The target is a phospholipase B-like protein from Strongyloidea.

Target sequence: MLATWLASVLLITGLVSTTSEGKDERYTYSQMCIVERKLTVLHGFDCREQVAVAKWRNSVNASGWTFLEVETQSKYEPELQAYAAGVLSREVLHYHIQNTAEDYCKNFTQYCKRMNEFVGQNQDYIKEKLASTPRDDTYWSAVNRTYHQLTGLIDGYENRSITPGITYEMHPIL

Starting minibinder sequence: VRLTFDDDLSEPEREFLRRNSLIFLLLLAFNSNDGGSTRYRIFVKYRKSKKKGKKHRSLTIIAIAETDDGEEEVFVLSVTV

Modelled complex:
Amino acid sequence: MLATWLASVLLITGLVSTTSEGKDERYTYSQMCIVERKLTVLHGFDCREQVAVAKWRNSVNASGWTFLEVETQSKYEPELQAYAAGVLSREVLHYHIQNTAEDYCKNFTQYCKRMNEFVGQNQDYIKEKLASTPRDDTYWSAVNRTYHQLTGLIDGYENRSITPGITYEMHPIL
Amino acid sequence: VRLTFDDDLSEPEREFLRRNSLIFLLLLAFNSNDGGSTRYRIFVKYRKSKKKGKKHRSLTIIAIAETDDGEEEVFVLSVTV
Repeated sequence: MLATWLASVLLITGLVSTTSEGKDERYTYSQMCIVERKLTVLHGFDCREQVAVAKWRNSVNASGWTFLEVETQSKYEPELQAYAAGVLSREVLHYHIQNTAEDYCKNFTQYCKRMNEFVGQNQDYIKEKLASTPRDDTYWSAVNRTYHQLTGLIDGYENRSITPGITYEMHPIL
Repeated sequence: VRLTFDDDLSEPEREFLRRNSLIFLLLLAFNSNDGGSTRYRIFVKYRKSKKKGKKHRSLTIIAIAETDDGEEEVFVLSVTV
């Protein structure tokens, strides 16, 4: 905890005497914009209806860190904000999956099958609760928003067309 | 906030959490304020090492979400295989 907190402070301040000498990579900038009612990725240009903007840098060769910063506009629906974040974070997310899925489910096929079934049952339970719970219930409204955000992130990462107002039954992550 | 995996999780459960940990931290960042976060920063590091002849991989994610009142919430996940 303390060591992690201190590492975060040092990274935020950028005051480390041995840092930055090997930085040879530039930030990549991108934004998601609505142009003629279409979600469009633009690089290096501002737009009138900006849903989100991102910058990222892969410093693996210099420091071992990958950096991503995203800013979304709160005036858009949470799912649309998450969709834009998923699109703009695609390269960092793909890199993460490559580094964490090398042996995914190898030698554990039955366990992974059961885990997917459990996640599906959990999604079914949540849908059931959302259908039977008052719309002003604070907890279940937050759960609903989070699931819509998860759906948006996955759709953006997978470069799917977003369909406003549709809730997916998708397994969000497998 | 420091996040970690329970020690008695099975290996498939650990793989599921590692694989999806970045998405989970993005969701935490979106929900660090009631209307969703408008800004967040993610630092990710992967490191390989050997211990007693076995390969070990570690993952560190630091997620920093800015709330509407300008405060920052910090989430840290650090795990090994």

All structures and binding outcomes here are computed predictions, and none has been measured in an experiment.

## Variant 1

Are the binder changes Arg19Phe, Thr38Ile and Tyr46His deleterious to binding of the target?

Prediction: Yes, severely. In the starting binder, our initial template, Arg19 of the helix lies against target Ala101, Tyr104 and Leu174 and makes a backbone hydrogen bond to His96. On the first strand, Thr38 pairs backbones with target Thr72, while Tyr46 contacts target Tyr95 and Asn99 and hydrogen-bonds to His96. The variant cannot be placed reliably on the target, so no individual change can be blamed. The template stays.

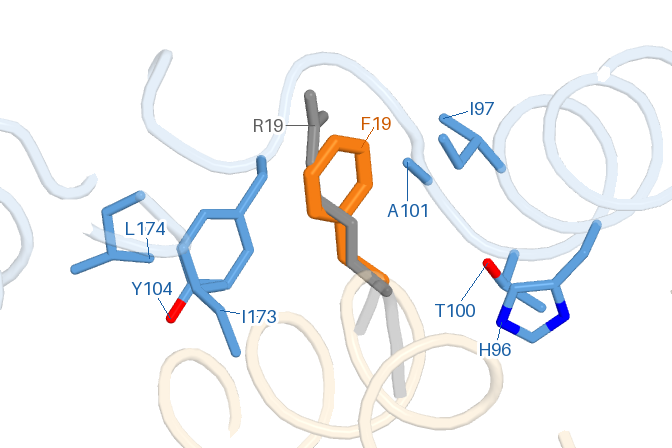
Arg19Phe, with the old side chain in gray, the new one in orange and target residues, including His96, Tyr104 and Leu174, in blue. Throughout, dashed lines are the polar contacts of just the one model drawn; a bond that most other predictions lack is treated as absent in the text.

## Variant 2

Do Val74Glu and Val76Ile favour binding or disfavour it?

Prediction: They disfavour it. Both positions lie on the binder's third strand, and neither contacts the target consistently before or after. Elsewhere, binder Asp34 gains a salt bridge to target Arg145, and binder Tyr46 leaves target Tyr95. These shifts offer no clear explanation, and the changes are dropped.

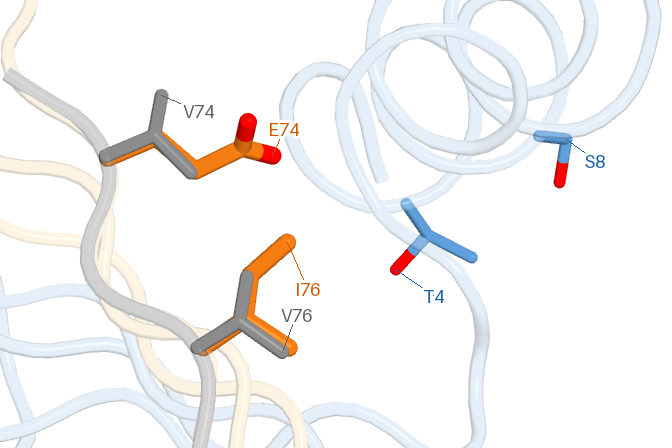
Val74Glu and Val76Ile, with target Thr4 and Ser8.

## Variant 3

What do Glu13Met and Glu72Asp do to the interaction with the target?

Prediction: They loosen it greatly. Glu13, on the binder's helix, only grazes target Met115, whereas methionine settles against it. Binder position 72, on the third strand, has no lasting contact in either form. The contacts do not account for the decline, and the template is unchanged.

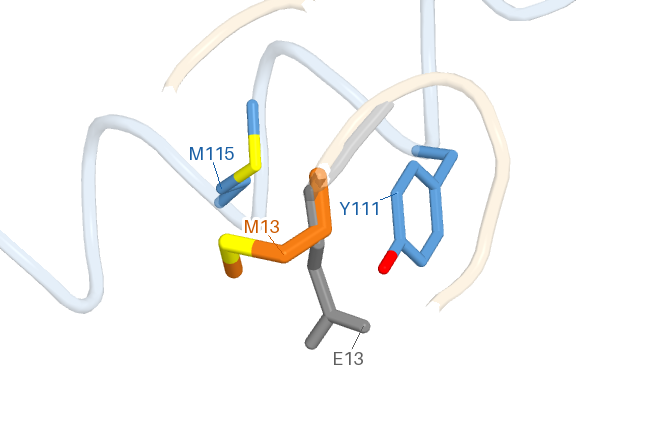
Glu13Met, with target Tyr111 and Met115.

## Variant 4

Are Arg18Lys and Leu26Gln deleterious to binding?

Prediction: No, together they are advantageous. Both sit on the binder's helix. Lys18 keeps the positive charge and the backbone hydrogen bond to target His96, and Gln26 rests against target Leu153 as leucine did, so this spot evidently accepts a polar side chain.

Binder Phe16 gains contact with target Tyr104, but binder Phe30 leaves target Leu153, binder Lys45 leaves target Gly64, and binder Arg57 loses its salt bridge to target Glu102. The source of the gain is unclear. This variant becomes the template.

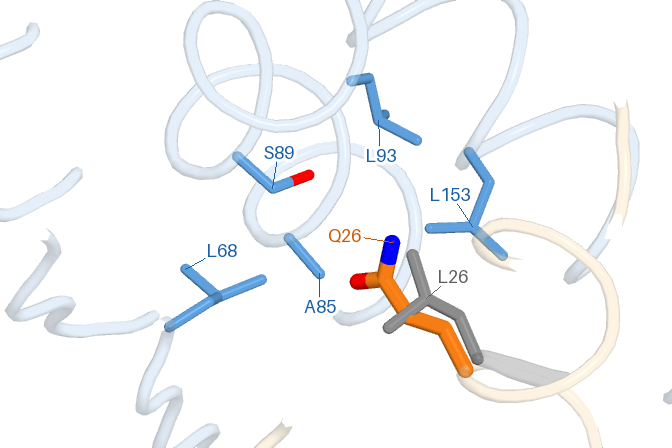
Leu26Gln, with target residues including Ser89, Leu93 and Leu153.

## Variant 5

Do Phe30Leu and Val44Ile favour binding or disfavour it?

Prediction: Neither, it seems. The ring of Phe30, on the binder's helix, touches target Thr72, Gln81, Ala82 and Ala85. Leucine keeps Ala82, reaches Leu153 and makes a backbone hydrogen bond to Gln149, perhaps a fair exchange. On the first strand, Ile44 preserves valine's backbone pairing with target Thr66 and also packs against it. Neither change is adopted.

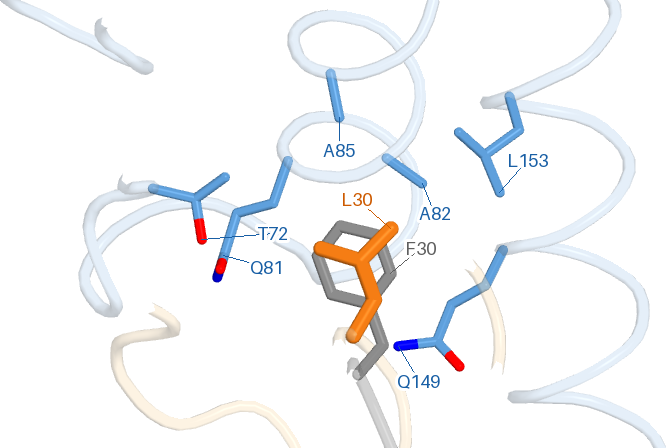
Phe30Leu, with target residues including Ala82, Ala85, Gln149 and Leu153.

## Variant 6

Say what Glu13Asp, Gln26Pro and Thr60Ala do to the interaction.

Prediction: They loosen it substantially. Asp13 keeps the hydrogen bond and packing that Glu13 makes with target Tyr111 in this template, and Pro26 still meets target Leu153. On the second strand, Ala60 gives up most of threonine's contact with target Trp65.

Binder Ser21 and Leu59 also lose target His96, although the first strand gains some contacts. Proline lacks the amide hydrogen that a helix needs, so distortion is a plausible cause. The template stands.

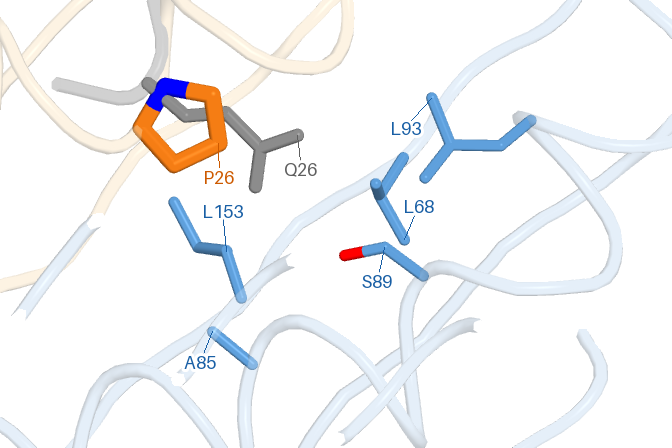
Gln26Pro, with target residues including Ser89, Leu93 and Leu153.

## Variant 7

Are Arg2Met, Pro12Leu and Leu22Ala deleterious to binding?

Prediction: Yes, strongly. Binder position 2 stays out of the interface. In the helix, Leu12 retains proline's contacts with target Phe108 and Tyr111 and adds Tyr104 and Cys112. Leu22, however, spans target Val92, Leu93 and His96, of which alanine reaches only Leu93. Binder Lys18 and Ser21 also lose their hydrogen bonds to target His96. Removing hydrophobic bulk at position 22 may unseat the middle of the helix. The variant is set aside.

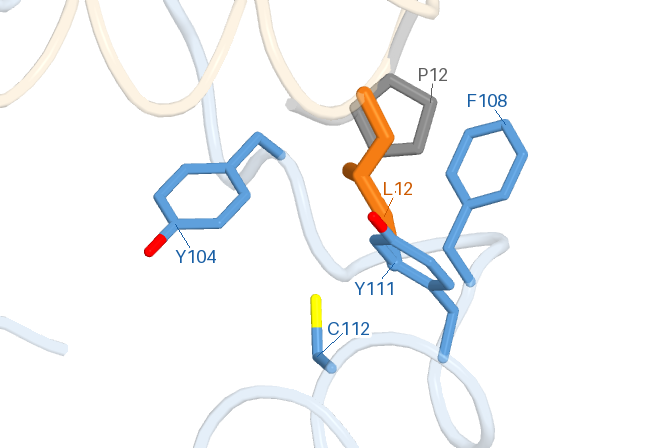
Pro12Leu, with target Tyr104, Phe108, Tyr111 and Cys112.

## Variant 8

Do Phe43Val and Leu59Asn favour binding or disfavour it?

Prediction: They disfavour it. On the binder's first strand, Val43 keeps phenylalanine's contacts with target Trp65 and Phe67 but loses Val16. On the second, Leu59 lies against target His96, while the polar asparagine finds no stable partner. Binder Tyr46 shifts from target Asn99 toward Val60 and Gly64, and binder Ile62 leaves target Trp65. Losing the leucine may be the greater cost. Neither change is kept.

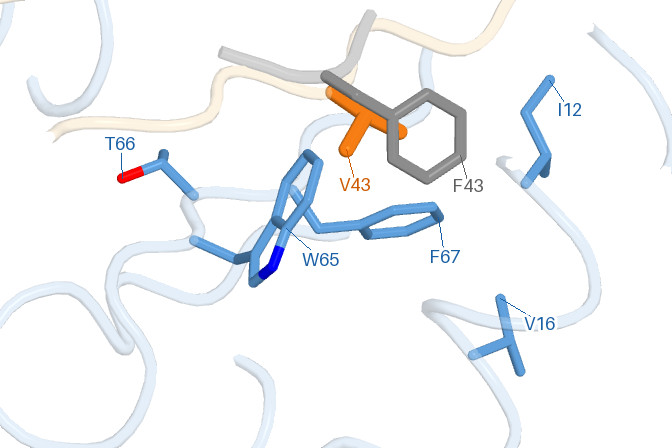
Phe43Val, with target residues including Val16, Trp65 and Phe67.

## Variant 9

How do Ser21Tyr and Tyr40Met affect the interaction?

Prediction: They loosen it greatly. Ser21, on the binder's helix, hydrogen-bonds to target His96, and the much larger tyrosine makes no dependable contact. On the first strand, Met40 retains the backbone pairing with target Val70 but loses the packing that the ring provides. The binder shifts on the target, possibly because both helix and strand lose a hold. The template stays.

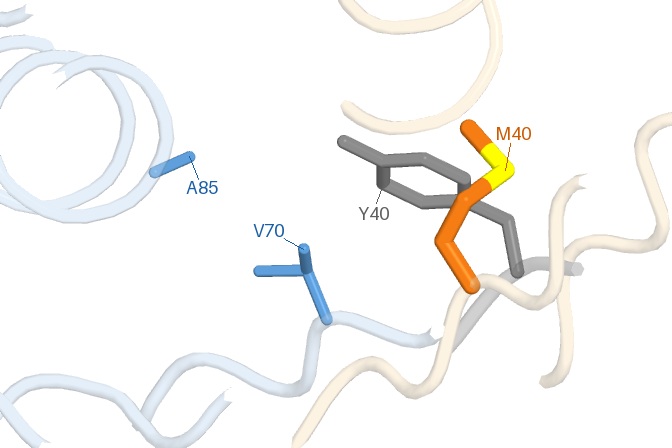
Tyr40Met, with target Val70 and Ala85.

## Variant 10

Are Ser37Thr and Arg39Glu deleterious to binding?

Prediction: Yes, severely. Position 37, on the binder's first strand, only brushes the target with either side chain. Arg39 forms a salt bridge with target Glu69 and lies against Glu71, whereas Glu39 loses that bridge and brings a negative charge close to Glu71. Repulsion is a likely cause. The binder moves, its Phe16 leaving target Tyr104 and its Leu27 leaving target Leu153. The changes are discarded.

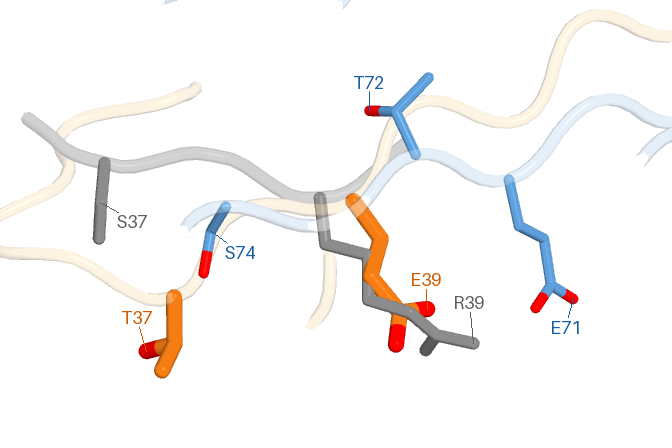
Ser37Thr and Arg39Glu, with target Glu71, Thr72 and Ser74 and the old binder overlaid on the new pose.

## Variant 11

Do Thr38Ala, Val44Thr and Val74Glu favour binding or disfavour it?

Prediction: They favour it. Binder Ala38 keeps the strand pairing with target Thr72 and adds a backbone hydrogen bond to that residue. Binder Thr44, which like valine is branched and suits a strand, stays paired with target Thr66. Binder Glu74 remains outside the interface.

A small side chain at position 38 may let the strands settle together, consistent with the poor result when isoleucine is present in variant 1, but no change is tested alone. All three enter the template.

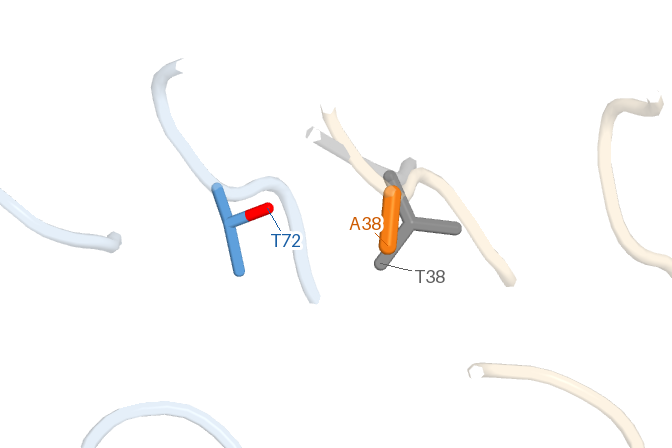
Thr38Ala, with target Thr72.

## Variant 12

Say what Leu22Asn and Ile23Leu do to the interaction.

Prediction: They loosen it drastically. In the template's helix, Leu22 covers target Val92, Leu93 and His96, and Ile23 meets target Leu93 and Leu174. The variant has no reliable placement from which to read contacts. Asparagine is a poor match for this largely hydrophobic surface, and together with variant 7 this suggests that position 22 needs nonpolar bulk. The template is retained.

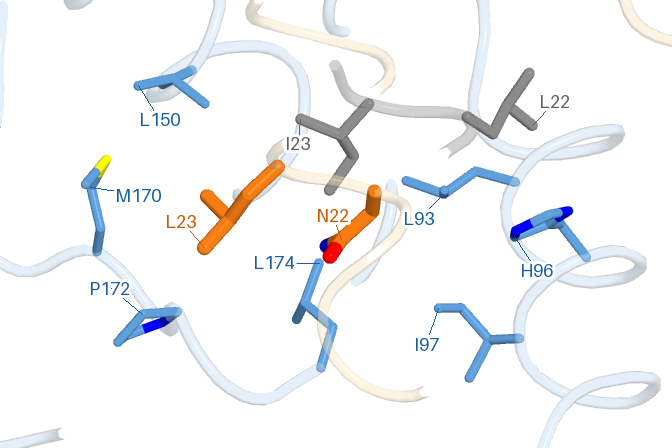
Leu22Asn and Ile23Leu, overlaid on the template's pose, with target residues including Leu93, His96 and Leu174.

## Variant 13

Are Ile42Tyr and Tyr46Ser deleterious to binding?

Prediction: Yes, strongly. Binder Tyr42 keeps the backbone pairing with target Leu68 and adds packing against Leu68 and Val92. Binder Tyr46 pairs with target Gly64, lies against Tyr95, His96 and Asn99, and hydrogen-bonds to His96. Serine only skims Gly64 and Asn99. Losing the long aromatic side chain probably outweighs the additions, which include a salt bridge from binder Arg39 to target Glu71. The variant is not adopted.

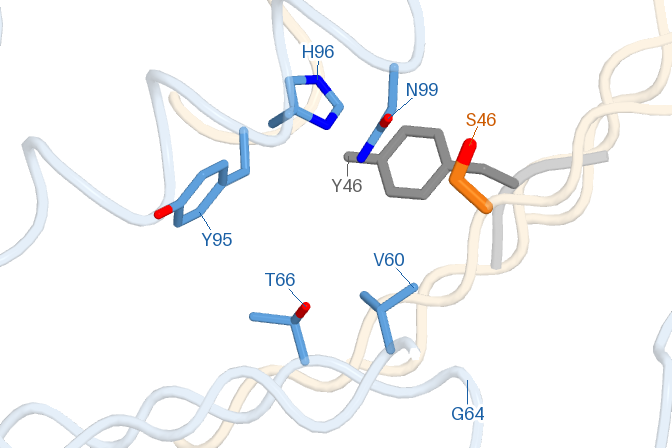
Tyr46Ser, with target residues including Gly64, Tyr95, His96 and Asn99.

## Variant 14

Do Val1Pro, Phe43Ala and Val76Ile favour binding or disfavour it?

Prediction: Neither, apparently. Binder positions 1 and 76 make no lasting contact before or after. Even alanine at position 43 still touches target Trp65 and Phe67, while binder Arg41 leaves target Phe67 and binder Phe16 gains target Leu174. The ring at position 43 thus looks dispensable, which points toward Leu59Asn as the liability in variant 8. The template is unchanged.

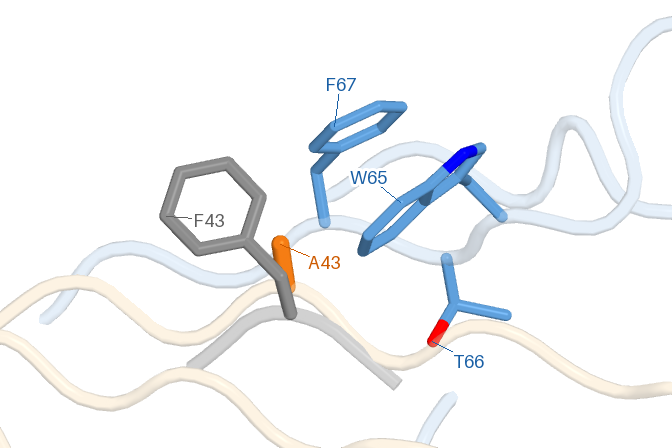
Phe43Ala, with target Trp65, Thr66 and Phe67.

## Variant 15

What do Glu13Lys and Lys45Gln do to the interaction?

Prediction: They loosen it. Binder Lys13 still lies against target Tyr111 but lacks glutamate's hydrogen bond to it. On the first strand, Lys45 hydrogen-bonds to the backbone of target Ser63 and contacts Gly64 and Trp65, while glutamine keeps only Trp65. Either change could contribute, and both are dropped.

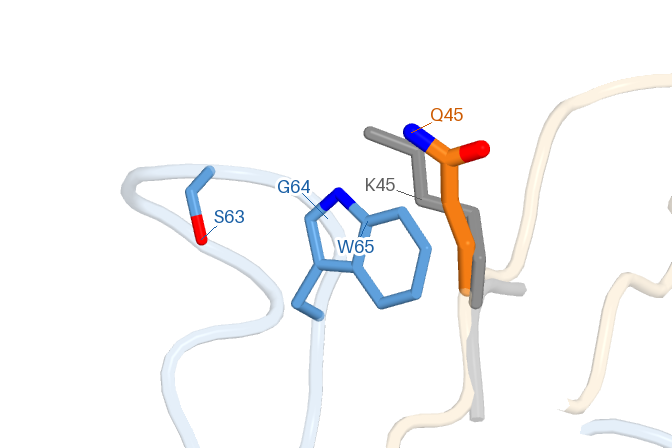
Lys45Gln, with target Ser63, Gly64 and Trp65.

## Variant 16

Are Leu27Ile and Lys45Arg deleterious to binding?

Prediction: No, they are about neutral. In the binder's helix, Ile27 keeps leucine's contacts with target Gln149, Leu150 and Leu153 but loses Thr146. Binder Gly36 gains a backbone hydrogen bond to target Gln81. Binder Arg45, like glutamine, retains only target Trp65, so the bond to Ser63 seems inessential, and the decline in variant 15 may instead reflect position 13 or the lost charge at 45. The template stays.

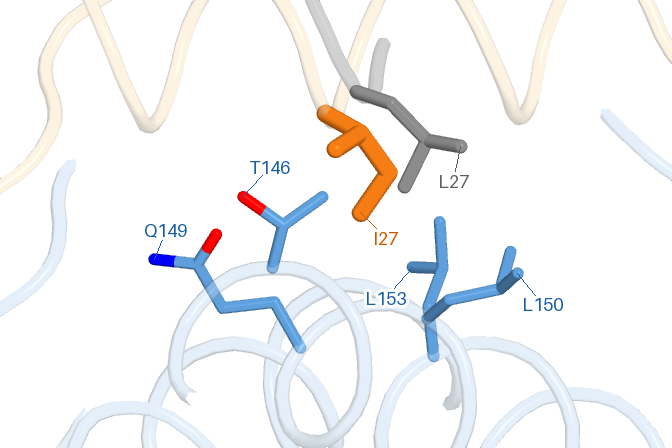
Leu27Ile, with target Thr146, Gln149, Leu150 and Leu153.

## The resulting design

Variant 11 is the best overall, carrying Arg18Lys, Leu26Gln, Thr38Ala, Val44Thr and Val74Glu. Its interface is modelled with confidence, and its predicted binding is far better than that of the starting binder.

Final binder sequence: VRLTFDDDLSEPEREFLKRNSLIFLQLLAFNSNDGGSARYRIFTKYRKSKKKGKKHRSLTIIAIAETDDGEEEEFVLSVTV

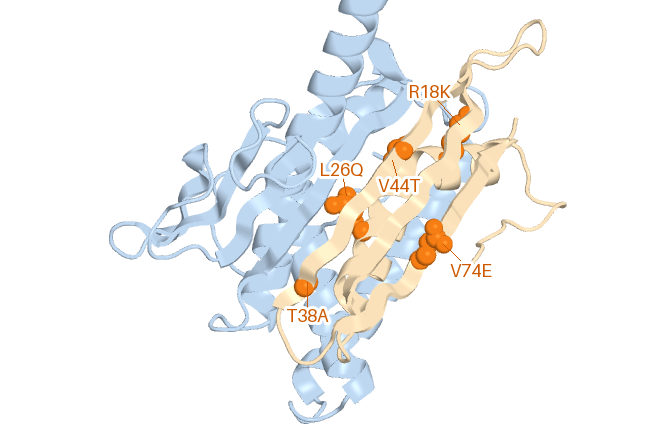
The whole final complex, with the target in pale blue, the binder in pale orange and side chains that differ from the start as orange spheres.

## What the target asks of a binder

Since every variant combines changes, preferences at single positions are inferences. The predictions favour a binder strand that pairs with the target's strand from Gly64 to Thr72 through binder positions 38, 40, 42, 44 and 46. They favour a small residue at 38, arginine at 39 beside target Glu69 and Glu71, and tyrosines at 40 and 46, against target Val70 and His96 respectively. Positions 43 and 44 appear more tolerant.

In the binder's helix, they favour hydrophobic side chains at 22, 23, 27 and 30, over a target surface that includes Ala82, Val92, Leu93, Leu150 and Leu153. Target His96 is a focal point, met by the backbone of binder Lys18 and by binder Ser21, Leu22 and Tyr46. Glutamine suits binder position 26, and every variant that replaces binder Glu13, beside target Tyr111, fares worse.

The predictions argue against a negative charge at binder position 39, a small or polar residue at 22, a shorter side chain at 46, bulk at 21, asparagine at 59 and proline in the middle of the helix.